User: A phenylalanine sits at the very end of this target, a HIRAN domain protein from Catenibacterium sp. CAG:290, and a 79-residue minibinder is modelled against it.

The target sequence: MSLTDIAGTRYVDNQDVFKRLEKNDPLLLEREADNEYDSNAIKVLTMDGEKLGYIPKSDNDIFCRLMDAGKIIHARVYSCYKENYDPWYVSIKICMIDF

The starting binder: QQQQQKQMKKLKKLFKLFIKLAKKAGNESLVPFLKYLLNMVEKKMKKADPGQQEKIIKIAKEELEKLIKKFEEAQKKKQ

Predicted starting complex, target first:
């Protein structure tokens, strides 16, 4: 089980999505192998498909390798807050599901 | 709206059946995860409008199908 932040929350078009996040909400992880800026990119989405950002480049190598190897990894909200004019700060827990 | 509720009832039955299969297989980590996921899907459905409900059901079904596929592959290897 790993704890990581979501990068790029400030670039999400509909910022109101963050107001609806609650601790333990399930999240989706989607590989973007064709991302022109980072071939290891992993997008984070809500259960109704709203984009929240990406796994930070500094953290994404291991998760990228696991997903590309066909492992099932699951994410959920750990914390979500905003201070003043800062972007939303979102932390998530990531774990692999064993079969 | 009534269609989404009917679809959710079918999805819940699939969750419950899969939980029974995971229990029979002795998978101690998958059972609590499936119960958690079902609970959270139901919670989000209660707060969602019909358009959001349709998306939640589609996504939850896709995620459940991925888990079922991996479960079946794992059971096959144990035999």
């Amino acid at each position: 089980m790993s704890l990581t932040d979501i990068a790029g929350t400030r670039y999400v078009d509909n910022q109101d999505v963050f107001k609806r996040l609650e601790k333990n909400d399930p999240l989706l992880l989607e590989r973007e192998a064709d991302n022109e800026y980072d071939s290891n990119a992993i997008k984070v989405l809500t259960m109704d498909g709203e984009k929240l950002g990406y796994i930070p480049k500094s953290d994404n190598d291991i998760f990228c390798r696991l997903m590309d190897a066909g492992k099932i990894i699951h994410a959920r909200v750990y914390s979500c807050y905003k201070e003043n004019y800062d972007p939303w700060y979102v932390s998530i827990k990531i774990c692999m599901i064993d079969f | 709206q009534q269609q989404q509720q009917k679809q959710m009832k079918k999805l819940k039955k699939l969750f419950k059946l899969f939980i029974k299969l995971a229990k029979k297989a002795g998978n101690e980590s998958l059972v609590p995860f499936l119960k958690y996921l079902l609970n959270m899907v139901e919670k989000k459905m209660k707060k969602a409008d019909p358009g959001q409900q349709e998306k939640i059901i589609k996504i939850a079904k896709e995620e459940l199908e991925k888990l079922i596929k991996k479960f079946e592959e794992a059971q096959k290897k144990k035999q």

How does the binder sit?

Expert: Its second and third helices cover a site running from that residue, Phe99, across a strand surface to loops carrying the target's Glu22, Asp25, Asp48 and Glu50. All structures and binding effects here come from evaluating computer models, not from measurement. Each variant is compared with the parent, the best design so far.

User: Good or bad for predicted binding: p.Leu30Lys + p.Phe71Ile?

Expert: Very bad. In the parent, Leu30 on helix 2 and Phe71 on helix 3 both rest against the target's Phe99. The variant has no reliable binding pose. A new charge and a lost ring may spoil this hydrophobic pocket, though their effects cannot be separated.

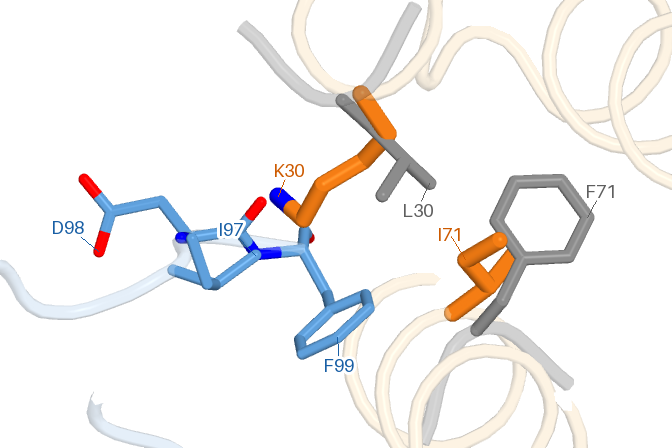
p.Leu30Lys + p.Phe71Ile laid onto the parent's pose, with old side chains gray, new ones orange and target Ile97, Asp98 and Phe99 blue. Only one of the repeated predictions is pictured each time, with dashes for its possible hydrogen bonds; the text counts only contacts that most of the models share.

User: Where does p.Phe33Gln + p.Met40Tyr stand relative to the parent?

Expert: Far behind in predicted binding. Along helix 2, Phe33 covers the target's His74 and Ile97, and Met40 touches its Pro26. No convincing complex forms with the replacements. Glutamine's polarity or tyrosine's rigid bulk could be responsible.

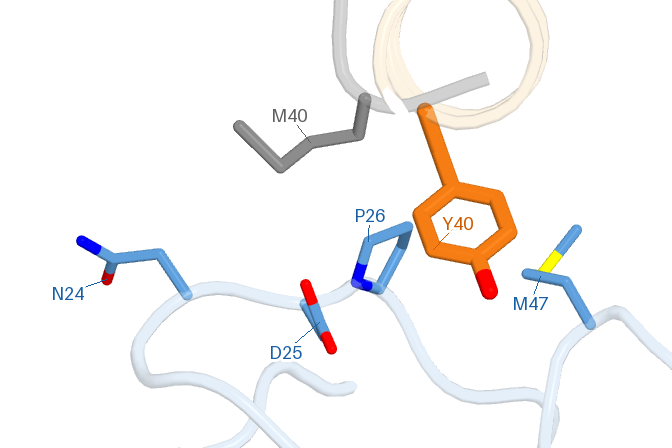
p.Met40Tyr beside target Asn24, Asp25, Pro26 and Met47.

User: Can p.Lys44Glu + p.Ala74Arg be regarded as beneficial?

Expert: No, it is predicted to be severely detrimental. The binder's Lys44 makes a salt bridge with target Asp25, and its small Ala74 sits against Phe99. The variant's placement is uncertain, but glutamate would plausibly repel Asp25, and arginine might crowd the ring.

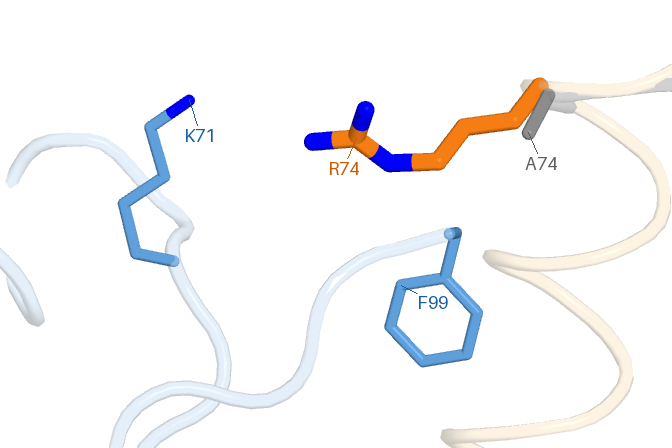
p.Ala74Arg laid onto the parent's pose, near target Lys71 and Phe99.

User: Does p.Asn27Met + p.Glu63Ala give better affinity than the parent has?

Expert: No, much poorer predicted affinity. The binder's loop residue Asn27 hydrogen-bonds to the backbone of target Asp98, whereas methionine leans on Phe99 instead. On helix 3, Glu63 touches target Leu28, but alanine holds no lasting contact. The binder also loses its Tyr36 contact with target His74 and its Leu37 contact with Pro26.

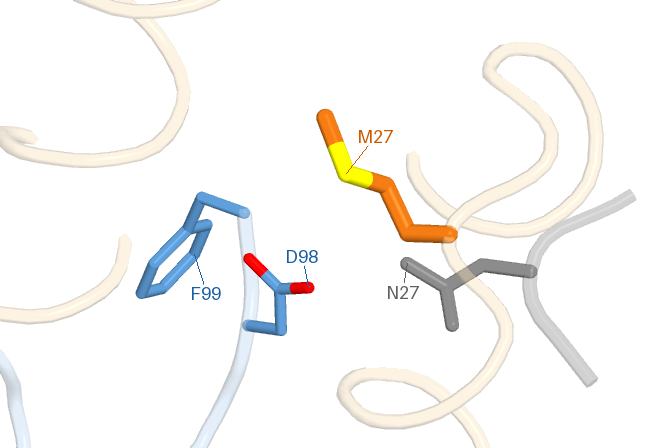
p.Asn27Met beside target Asp98 and Phe99.

User: Good or bad for binding: p.Asn27Asp?

Expert: Very bad, by prediction. The hydrogen bond to target Asp98 disappears, and aspartate only grazes Phe99. The binder's Leu67 also shifts from Phe99 to target Ile72. Asparagine's amide may matter because it can donate a hydrogen bond, while aspartate cannot and brings negative charge to an acidic chain end.

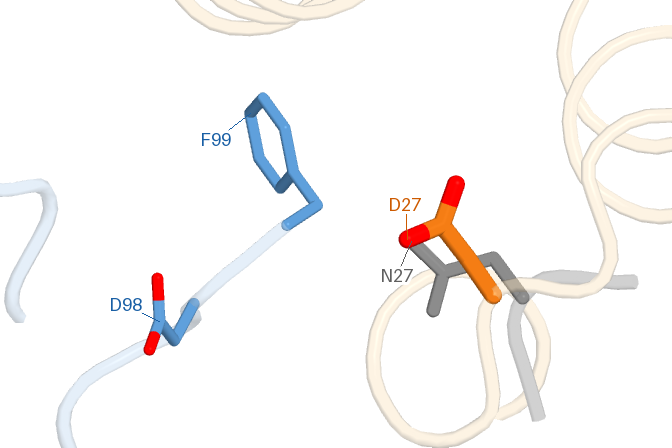
p.Asn27Asp beside target Asp98 and Phe99.

User: Where does p.Tyr36Ile stand against the parent?

Expert: Far behind in the models. Tyr36, on helix 2, lies against the target's Pro26, His74 and Arg76 and hydrogen-bonds to the Asn24 backbone. Isoleucine yields no trustworthy pose, perhaps because it has neither the ring's reach nor its hydroxyl.

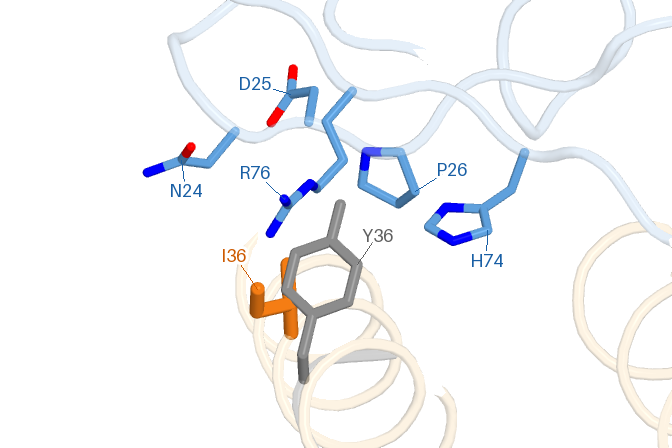
p.Tyr36Ile with target Asn24, Asp25, Pro26, His74 and Arg76.

User: Is p.Leu30Thr + p.Leu67Met beneficial?

Expert: No, the predicted harm is large. These leucines, one from each interface helix, flank target Phe99, and the variant cannot be placed with confidence. Smaller, more polar threonine and more flexible methionine may hold the ring less snugly, but neither edit is tested alone.

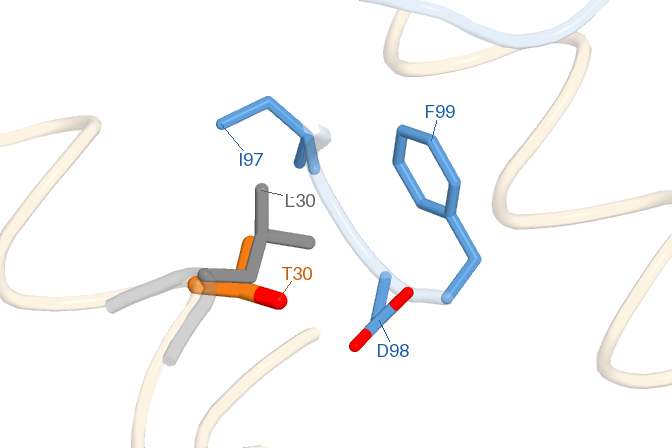
p.Leu30Thr laid onto the parent's pose, near target Ile97, Asp98 and Phe99.

User: Does p.Glu63Ala alone improve affinity?

Expert: No, computed affinity is much poorer. Alanine again loses target Leu28, and the binder's Leu37 leaves Pro26. Glutamate's length probably lets it pack against the leucine. Since this edit is so costly alone, the earlier pairing says little about methionine at 27.

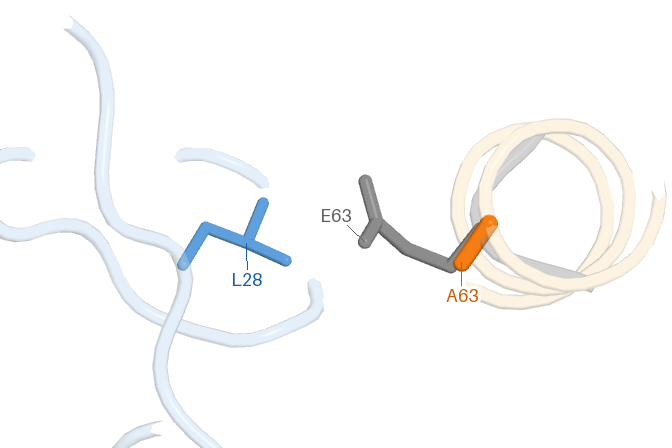
p.Glu63Ala opposite target Leu28.

User: Good or bad: p.Ala74Asp?

Expert: Very bad for predicted binding. The parent's alanine, late in helix 3, fits against target Phe99, while aspartate gives no dependable pose. Both charged replacements tried here accompany large losses, suggesting that a small nonpolar side chain suits the spot.

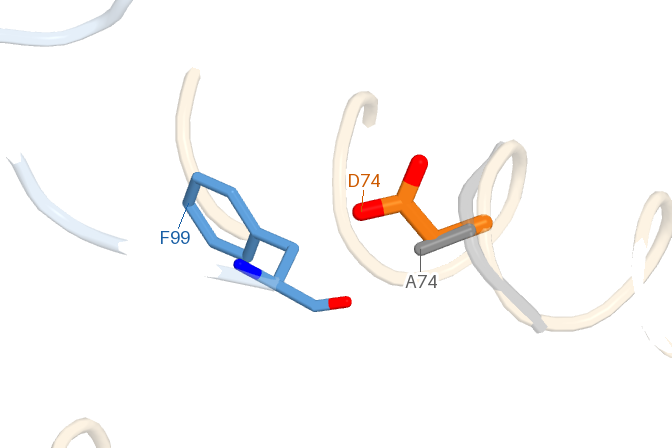
p.Ala74Asp laid onto the parent's pose, beside target Phe99.

User: Where does p.Phe71Tyr stand?

Expert: Behind the parent in predicted binding. Tyrosine keeps the contact with target Phe99, but the binder's Leu67 moves from that ring to Ile72. Its Lys70 loses a hydrogen bond to the backbone of target Gly70, and its Tyr36 leaves His74. The added hydroxyl may disturb a closely fitted pocket.

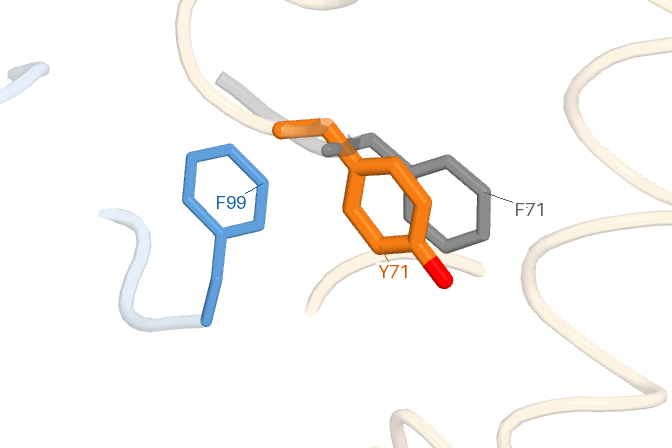
p.Phe71Tyr against target Phe99.

User: Can p.Gln52Arg be regarded as beneficial?

Expert: Yes, it is predicted to be beneficial. Early in helix 3, glutamine only brushes target Asp48, whereas arginine forms salt bridges with both Asp48 and Glu50. These apparently outweigh the like charge of nearby target Arg20. This variant becomes the parent.

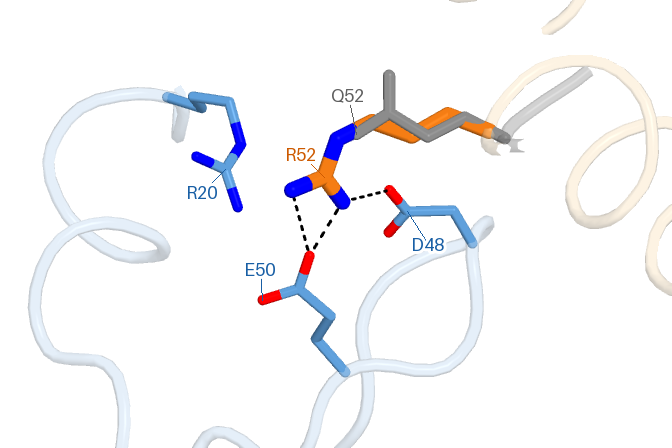
p.Gln52Arg among target Arg20, Asp48 and Glu50.

User: Does p.Phe33Leu + p.Ala60Tyr give better affinity than this parent has?

Expert: No, far poorer modelled affinity. Leucine retains the contacts with target His74 and Ile97, and tyrosine, on helix 3, presses on target Met47, which alanine hardly reaches. Yet the binder's Ile59 loses Met47, its Lys43 loses a salt bridge to Glu22, and its Lys70 loses the Gly70 bond. New contacts, from binder Lys44 to Met47 and Leu67 to Ile72, evidently do not compensate. Either size change could be unsettling the fit.

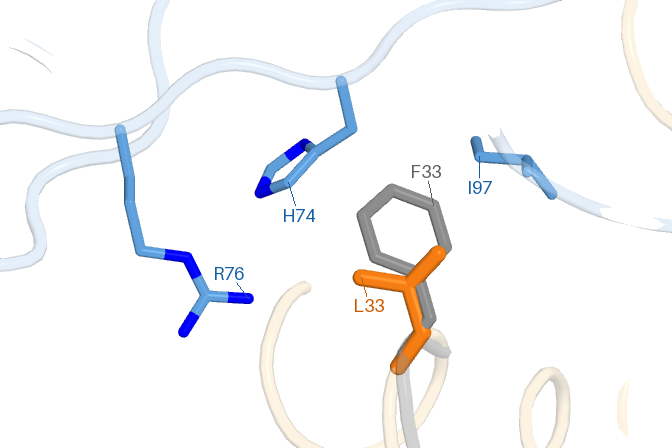
p.Phe33Leu with target His74, Arg76 and Ile97.

User: Good or bad: p.Asn27Trp + p.Phe33Met?

Expert: Very bad, the prediction says. The pair replaces the amide that bonds to target Asp98 and the ring that covers His74 and Ile97, and no credible pose emerges. Every variant lacking Phe33 fares poorly, but each carries a second edit, so the ring's importance remains an inference.

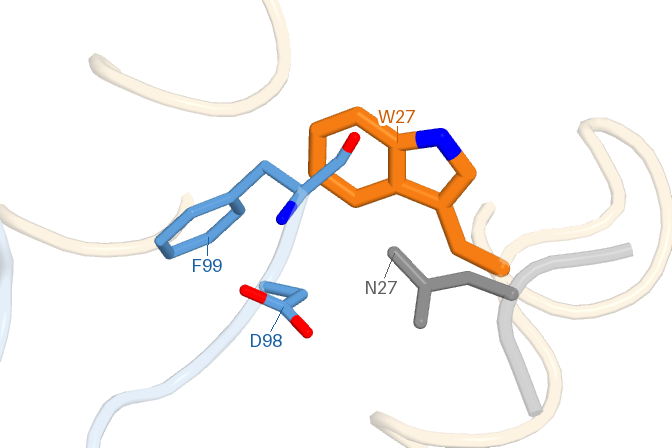
p.Asn27Trp laid onto the parent's pose, near target Asp98 and Phe99.

User: Where does p.Tyr36Ile + p.Lys44Leu stand?

Expert: Behind the parent in computed binding. Ile36 touches target Pro26 and Arg76 but lacks tyrosine's contacts with Asn24 and His74. Leu44 settles against target Met47 and Asp48, giving up lysine's salt bridge to Asp25 and hydrogen bond to the Arg20 backbone. The binder's Lys47 also loses its bridge to Glu22. Added packing along helix 2 seems a poor exchange for these polar links.

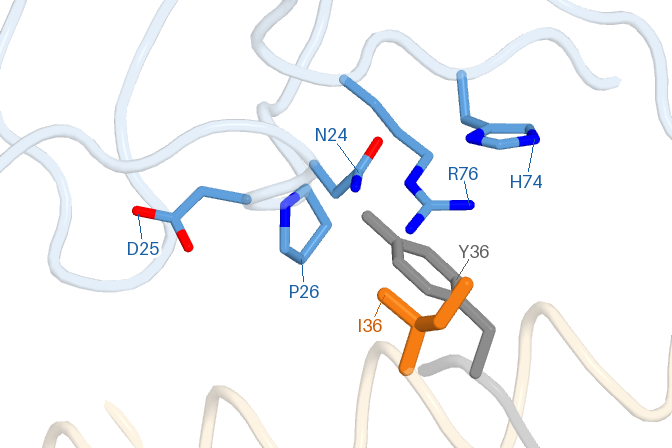
p.Tyr36Ile with target Asn24, Asp25, Pro26, His74 and Arg76.

User: Is p.Lys43Arg + p.Gly51Ala beneficial?

Expert: Yes, the models find it beneficial. Lys43, on helix 2, pairs only with target Glu22, while arginine bridges Glu22 and Asp25 and hydrogen-bonds to the Lys23 backbone. The binder's Lys44 gains a bridge to Glu22, and its Tyr36 a hydrogen bond to His74. Position 51 has no stable target contact either way, though alanine may steady helix 3, so the credit cannot be divided. Both edits join the parent.

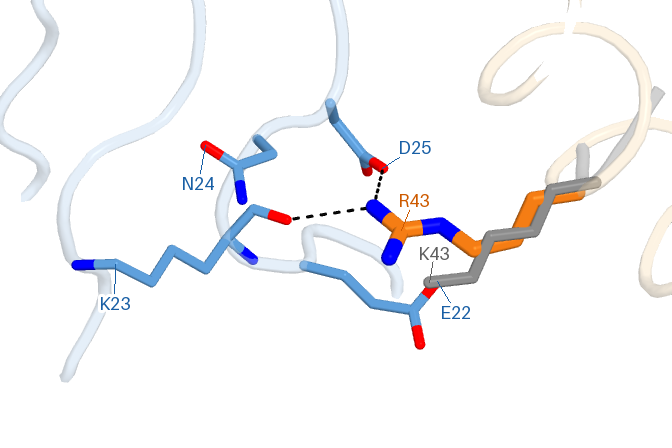
p.Lys43Arg beside target Glu22, Lys23, Asn24 and Asp25.

User: Does p.Tyr36Leu + p.Ile59Val improve affinity?

Expert: No, predicted affinity is much poorer. Leu36 touches only target Pro26, losing tyrosine's contacts with Asn24, His74 and Arg76, including both hydrogen bonds. The shorter Val59, on helix 3, keeps target Leu28 and Met47 but loses Asp48. The binder's Arg43 also lets go of the Lys23 backbone. Despite some new contacts elsewhere on helix 2, the smaller side chains appear to leave the site less well filled.

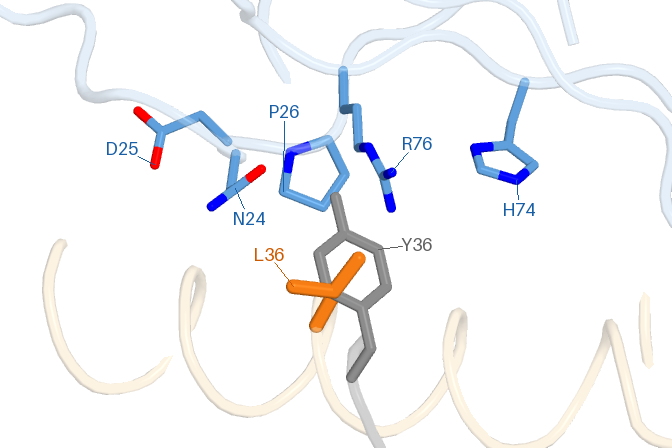
p.Tyr36Leu with target Asn24, Asp25, Pro26, His74 and Arg76.

User: Which design is best overall?

Expert: The one carrying p.Lys43Arg + p.Gly51Ala + p.Gln52Arg, which is predicted to bind better than the start and has a confidently modelled interface.

Its sequence: QQQQQKQMKKLKKLFKLFIKLAKKAGNESLVPFLKYLLNMVERKMKKADPARQEKIIKIAKEELEKLIKKFEEAQKKKQ

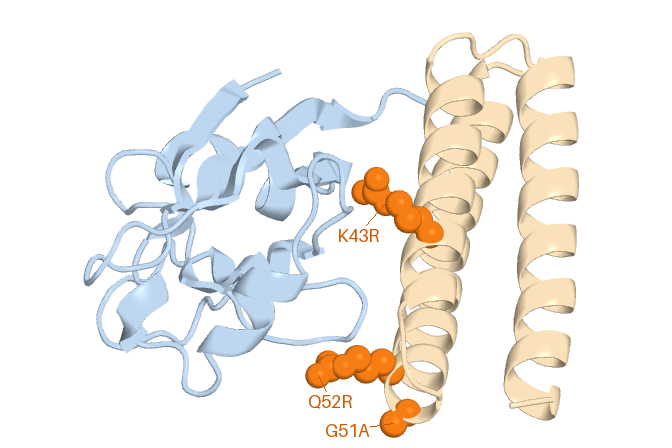
The final complex, with the target pale blue, the binder pale orange and side chains that differ from the start as orange spheres.

User: What does this target want from a binder?

Expert: The predictions favor a hydrophobic pocket around target Phe99, built from the binder's Leu30, Leu67, Phe71 and small Ala74, with the Asn27 amide bonding to the neighboring backbone. Across the middle, they favor tyrosine at binder position 36, a long side chain such as glutamate at 63, and probably Phe33 and Ile59, whose edits are never isolated.

Toward the target's acidic loops, they favor long, positive side chains: the binder's Arg43, Lys44 and Lys47 facing Glu22 and Asp25, and Arg52 facing Asp48 and Glu50. They disfavor new charge or polarity in the Phe99 pocket, aspartate at 27, aliphatic replacements for Tyr36, and probably any loss of positive charge at 44.